# Fitting a minibinder to an acidic helical surface

The site on this HEAT repeat-containing protein from Bacteroidota mixes acidic side chains with exposed aromatic and aliphatic ones. A binder has to cover the nonpolar parts while paying for any water it strips from nearby charges.

Target sequence: MTIEEVFWDKSIKAKGKVAMIGDWLVQRELTLEELMGYAERQKAIDKATCIEAIEYATKKDPSISDDYLMAYVIETLADDEPRVKWESAKVIGNIIQYYPEQVGAAIDALLLNIPGGGTVVRWACAYALAEILKLATDHNKLLVPKVKELCEQEEDNGVRNKYLAAFKKLKI

Starting minibinder, 69 residues: QYSPGLQLLVRIFLIARALPGPEGRRLRALFRRLTEIVARIQGRTVPEVFREVLEGVRERLEEEERRRQ

Backbone model:
């Protein structure tokens, strides 16, 4: 069964598509390059499902990732579709520890998405920023005060708690 | 517009997705090597070059969509 056949089969629910494609990635029966290429030709709904499958796979086994995937999800944070944004941010959080040279670009893209973002987008960006903070890179000199400001402005308890948990772990 | 080298990378990326089996795998491997070469020549990182390739892919697909309208 191919990616295209999975998406054509309307009897397969969205979670089923995510798990099937995600398991193919984990088992290395599908490459990230194939899925990224397929996703780029899809409308926003199906592109988001592709990125959710990547999120599912990287959560299970982040060793499937590479620097091309990291660059990809930084780019897709700029997509207009909120579901593409929040799944991209979650993938960033899952894998950023392995790509220190891309931390700066990831921070910039995540911060750009928080003002005016919906709650789920802000939550996913907070998750990713929390993972970056925990790396304790040189970026923290500027990032810590910025994230403290974001935490104080945040109205949603779930989003705020992501920041607070990271501060507690770092004793800041 | 993008350089001729970048436009070539955009085309290879899109073709590789449409080409199954061993030849598709070879073309994806070639894409990675060419991306590394372009990055080295331009004094850039591979992620920077690849993000520009993805931007070019998006622009090419948007242009194709406009021509159908």

All structures and outcomes here were computed, and none was measured. Each variant was compared with the running best, and edited positions always belong to the binder.

## Step 1: Positions 28 and 55

The edits were R to F at position 28 and E to R at position 55. The starting design had no reliable placement, so its contacts were unknown. Predicted affinity increased greatly, and this became the running best. F28 lay against target E33, and R55 formed a salt bridge with target E75. Reversing the charge plausibly turned repulsion into attraction, though neither edit was tested alone.

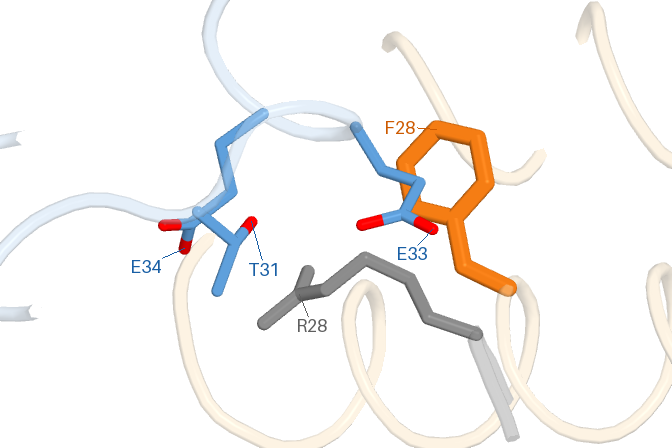
R to F at position 28 near target T31, E33 and E34, with the old side chain gray, the new one orange and target residues blue. These views use one predicted model apiece and draw its polar contacts as dashes; only those that persist from model to model count as bonds in the text.

## Step 2: Positions 31 and 46

Next came F to W at position 31 and V to I at position 46. F31 had grazed target Y68, and V46 had rested against it. The variant came out behind in the prediction. Both larger residues met target Y68, and binder F50 gained contacts, so the contacts did not explain the decline.

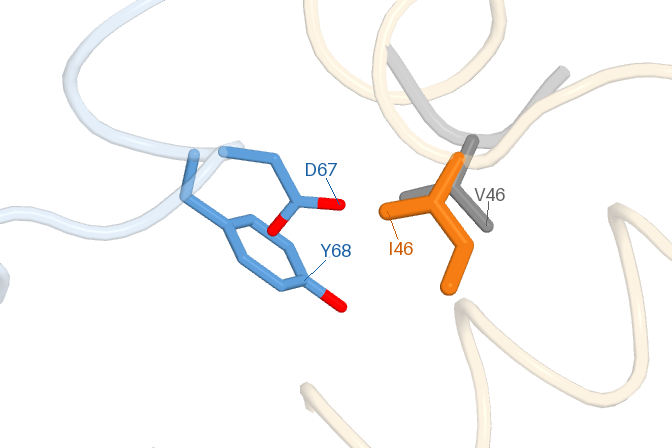
V to I at position 46, with target D67 and Y68.

## Step 3: Positions 32 and 48

R to K at position 32 accompanied E to D at position 48. R32 had bridged target E33 and D66 and touched Y68, while binder E48 had no lasting partner. Predicted affinity was about unchanged, and neither edit was kept. K32 preserved the salt bridges and D48 stayed unengaged, as might be expected of swaps that conserve charge.

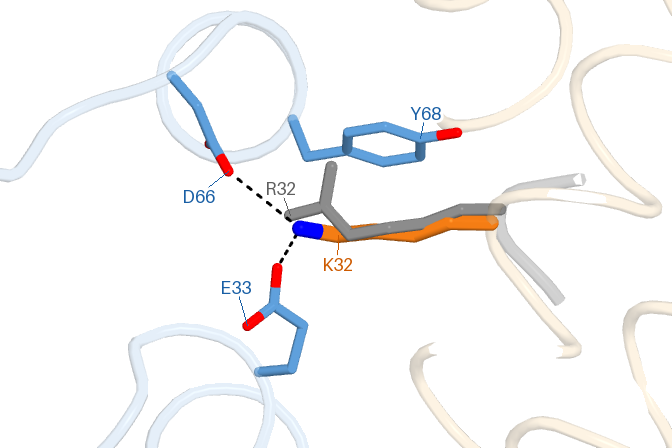
R to K at position 32, with target E33, D66 and Y68.

## Step 4: Position 51

The edit was R to P at position 51, where arginine had contacted target A71 and I74 and hydrogen-bonded to Q102. The variant was predicted to bind more weakly. Proline retained only the A71 contact and, lacking an amide hydrogen, may also have strained the binder's third helix.

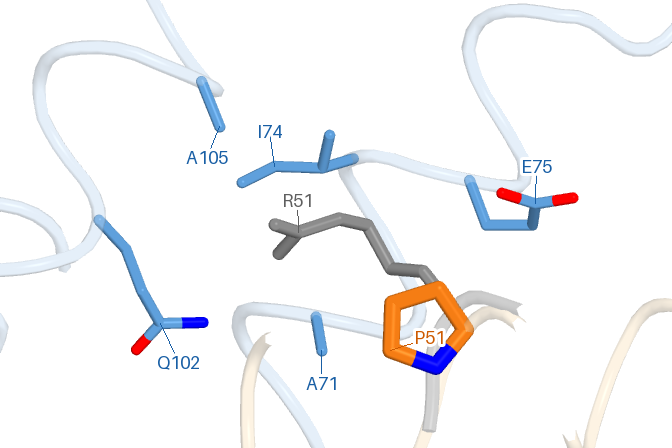
R to P at position 51, with target A71, I74 and Q102.

## Step 5: Position 25

R to M at position 25 replaced an arginine that touched target T31 and formed a salt bridge with E34. Predicted affinity decreased sharply. Methionine still reached target E34 but could not pair with its charge, suggesting that a long side chain alone was insufficient.

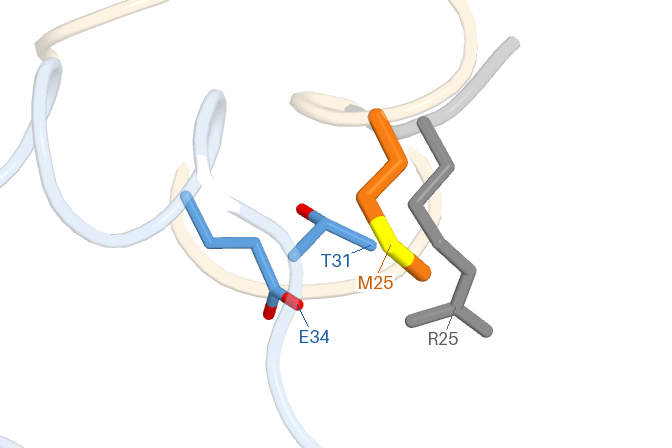
R to M at position 25, with target T31 and E34.

## Step 6: Positions 31 and 51

This step combined F to Y at position 31 with R to I at position 51. F31 had brushed target Y68, and R51 had engaged target A71, I74 and Q102. The pair came out far behind in the prediction. No dependable complex emerged, leaving no contacts to interpret. Losing arginine's hydrogen bond would fit step 4, but either edit could have contributed.

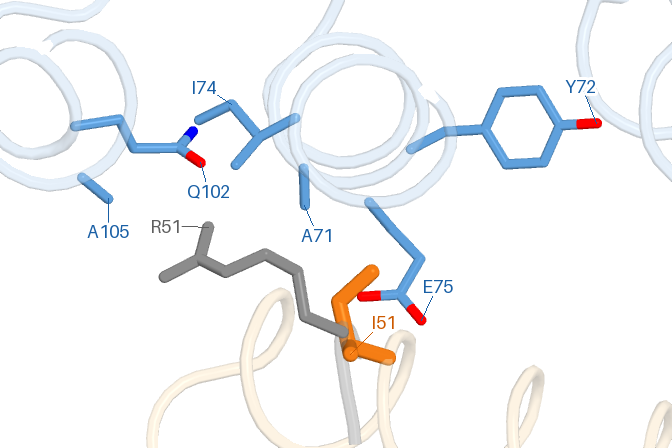
R to I at position 51, with target A71, I74 and Q102.

## Step 7: Positions 17 and 46

The edits were R to W at position 17 and V to Y at position 46. R17 had lain against target G37 and the like-charged R41, sharing a backbone hydrogen bond with the latter. V46 had contacted target Y68. Predicted affinity decreased greatly.

W17 spread over target G37, Y38, E40 and R41, and Y46 hydrogen-bonded to target D67. Meanwhile, binder R25 and T35 lost close contact with target E34 and Y68, respectively. The added bulk may have shifted the binder.

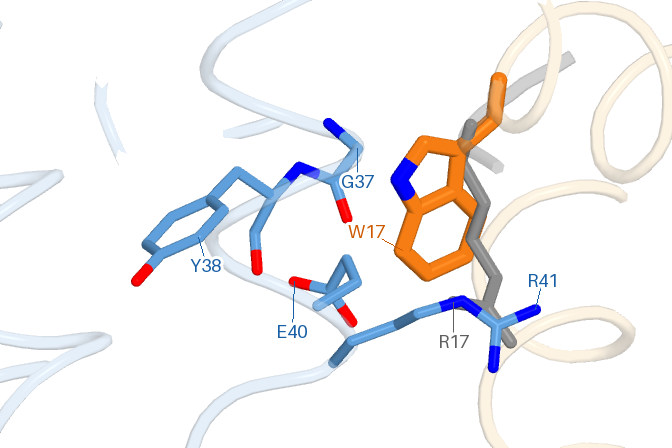
R to W at position 17, with target G37, Y38, E40 and R41.

## Step 8: Positions 17 and 55

R to W at position 17 returned, now with R to N at position 55. R17 had touched target G37 and R41, and R55 had paired with target E75. This variant was predicted to bind more weakly. W17 met target M36, G37 and E40, while the short, neutral N55 hardly reached target E75. Crowding, the missing salt bridge or both could account for the result.

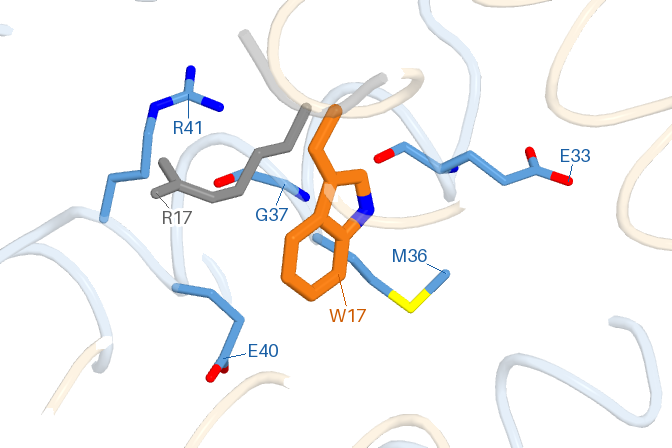
R to W at position 17, with target E33, M36, G37, E40 and R41.

## Step 9: Positions 6 and 61

L to I at position 6 came with L to K at position 61. L6 had no lasting target contact, and L61 had skimmed target E40. The variant came out ahead in the prediction and became the running best. K61 hydrogen-bonded to the backbone of target Q42, and binder F13 and F50 gained contact with target E40 and Y72, respectively. Since I6 stayed unengaged, lysine's amine offered a possible explanation, but the edits were not separated.

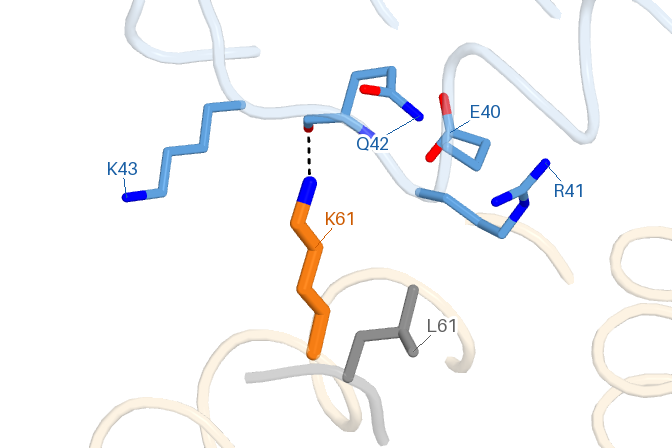
L to K at position 61, with target E40, R41, Q42 and K43.

## Step 10: Position 13

F to V at position 13 changed a residue resting against target E40. Predicted affinity decreased steeply. Valine made no persistent contact, probably being too short to span the gap, and binder F50 lost touch with target Y72.

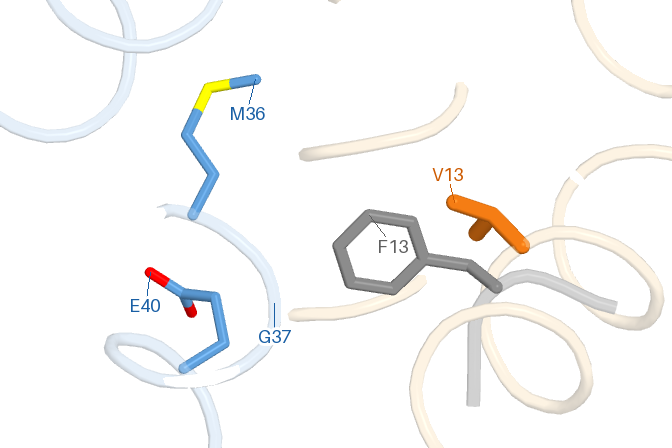
F to V at position 13, with target M36, G37 and E40.

## Step 11: Positions 14 and 25

Here L to A at position 14 joined R to G at position 25. L14 had no regular target partner, whereas R25 had a salt bridge with target E34. The variant was predicted to bind far more weakly. Neither new residue engaged the target. The lost charge pair echoed step 5, although both edits might also have loosened the binder's fold.

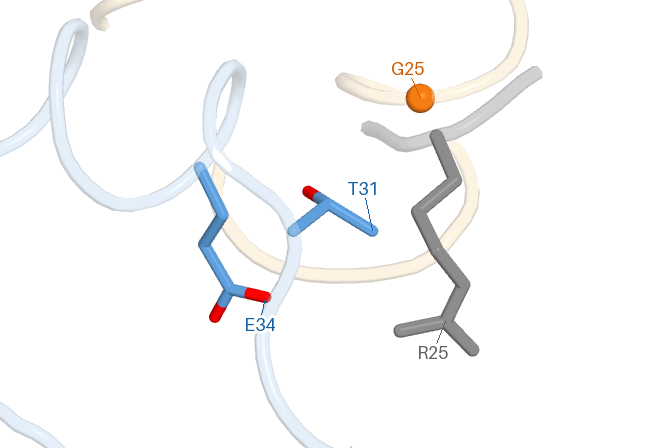
R to G at position 25, with target T31 and E34.

## Step 12: Positions 28 and 47

The edits were F to L at position 28 and P to N at position 47. The old residues had contacted target E33 and Q102, respectively. Predicted affinity decreased greatly. L28 additionally reached target E34, and N47 added target D67 and A71, while binder F50 lost target Y72. These contacts did not readily explain so large a drop.

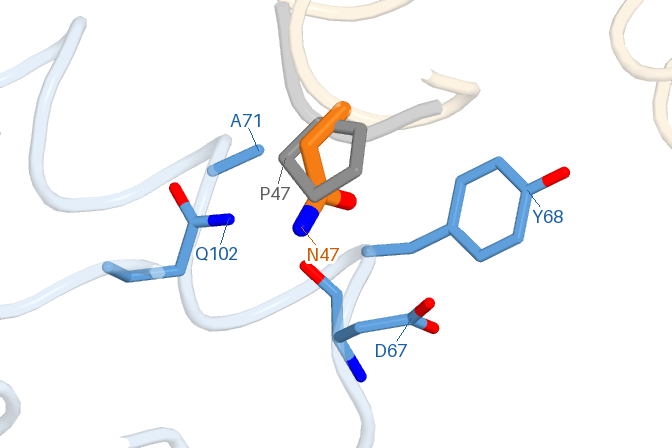
P to N at position 47, with target D67, Y68, A71 and Q102.

## Step 13: Position 17

R to S at position 17 replaced an arginine that touched target G37 and R41 and hydrogen-bonded to the backbone of E40. The design was predicted to bind more tightly and became the running best. Serine kept the contact with target G37 and the backbone hydrogen bond to R41. A small, neutral residue probably avoided both charge repulsion and the crowding suspected with tryptophan.

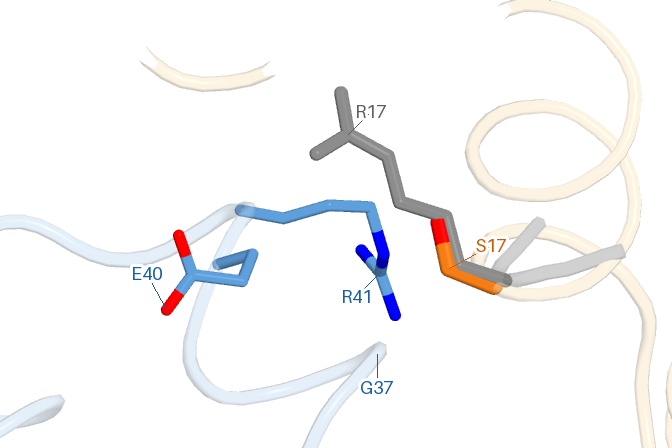
R to S at position 17, with target G37, E40 and R41.

## Step 14: Positions 54 and 55

L to F at position 54 was paired with R to M at position 55. L54 had lain against target Y72 and E75, and R55 had formed a salt bridge with the latter. The variant came out far behind in the prediction. F54 additionally reached target E40, but M55 only grazed target E75. As in step 8, the salt bridge was gone, though the larger ring may also have mattered.

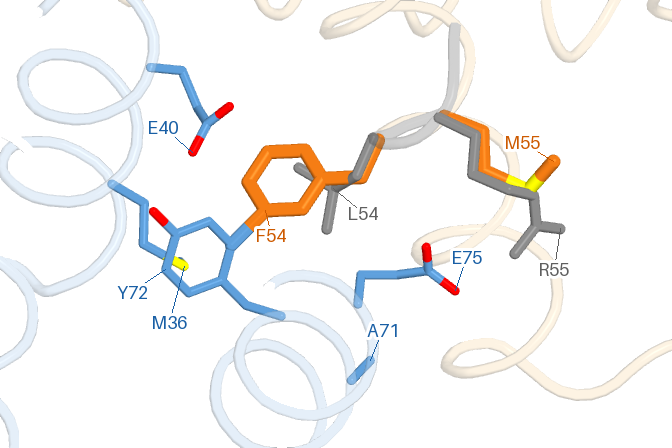
L to F at position 54 and R to M at position 55, with target E40, Y72 and E75.

## Step 15: Position 32

R to K at position 32 was now tried alone, where arginine bridged target E33 and D66 and contacted Y68. Predicted affinity held about level, and arginine stayed. Lysine reproduced those interactions, suggesting that either positive side chain could serve.

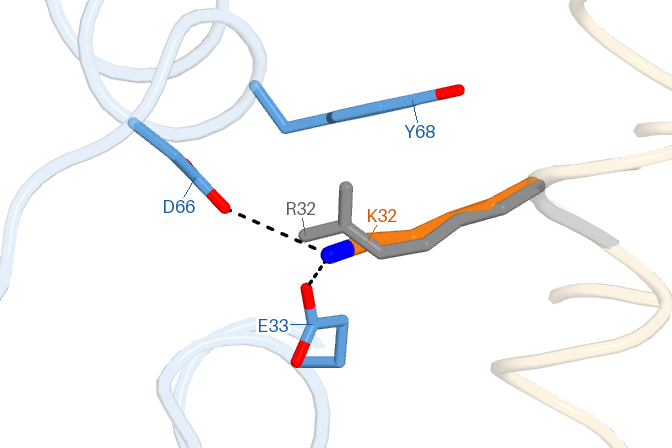
R to K at position 32, with target E33, D66 and Y68.

## Step 16: Position 21

G to R at position 21 altered a loop residue that lightly touched target E34. The variant came out roughly even in the prediction and was not kept. R21 formed a salt bridge with target E34 and a hydrogen bond to the backbone of E29. Binder R25 already paired with that glutamate, so another positive charge may have added little.

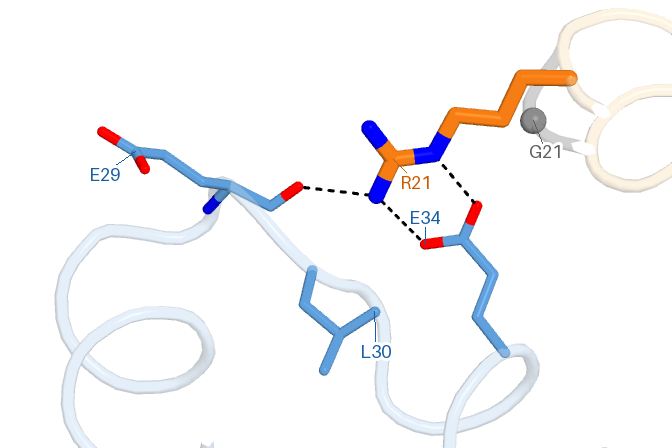
G to R at position 21, with target E29, L30 and E34.

## What this target wants from a binder

The overall best design carried the edits from steps 1, 9 and 13 and was predicted to bind far more tightly than the start.

Final sequence: QYSPGIQLLVRIFLIASALPGPEGRRLFALFRRLTEIVARIQGRTVPEVFREVLRGVRERKEEEERRRQ

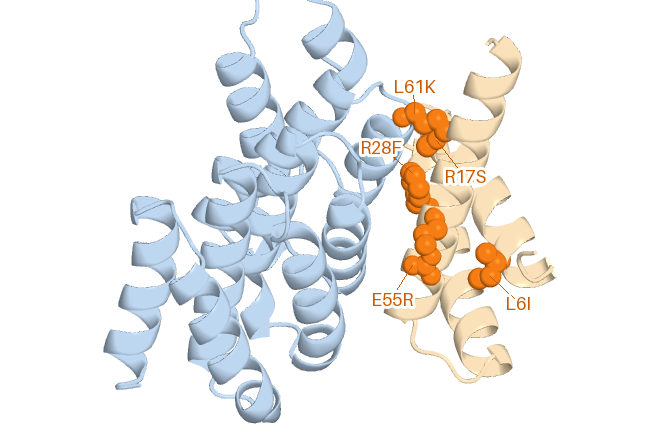
The final complex, with the target pale blue, the binder pale orange and side chains that differ from the start as orange spheres.

The predictions favored positive side chains facing the target's acids: R25 opposite target E34, arginine or lysine at position 32 between target E33 and D66, and R55 opposite target E75. Binder R58, never edited, also paired with target E75 and D79.

Around those charges, the favored design placed F13 over target G37 and E40, F28 against target E33, and V46, F50 and L54 across the target's Y68 and Y72 patch. It held a small, neutral serine at position 17, while the long hydrogen-bond donors R51 and K61 reached target Q102 and the Q42 backbone.

Single edits argued against shrinking F13, neutralizing R25 or putting proline at position 51. Paired edits argued, less decisively, against extra bulk at positions 17, 31, 46 and 54, removing the charge at 55, or replacing F28 and P47. Additional contacts alone did not reliably increase predicted affinity.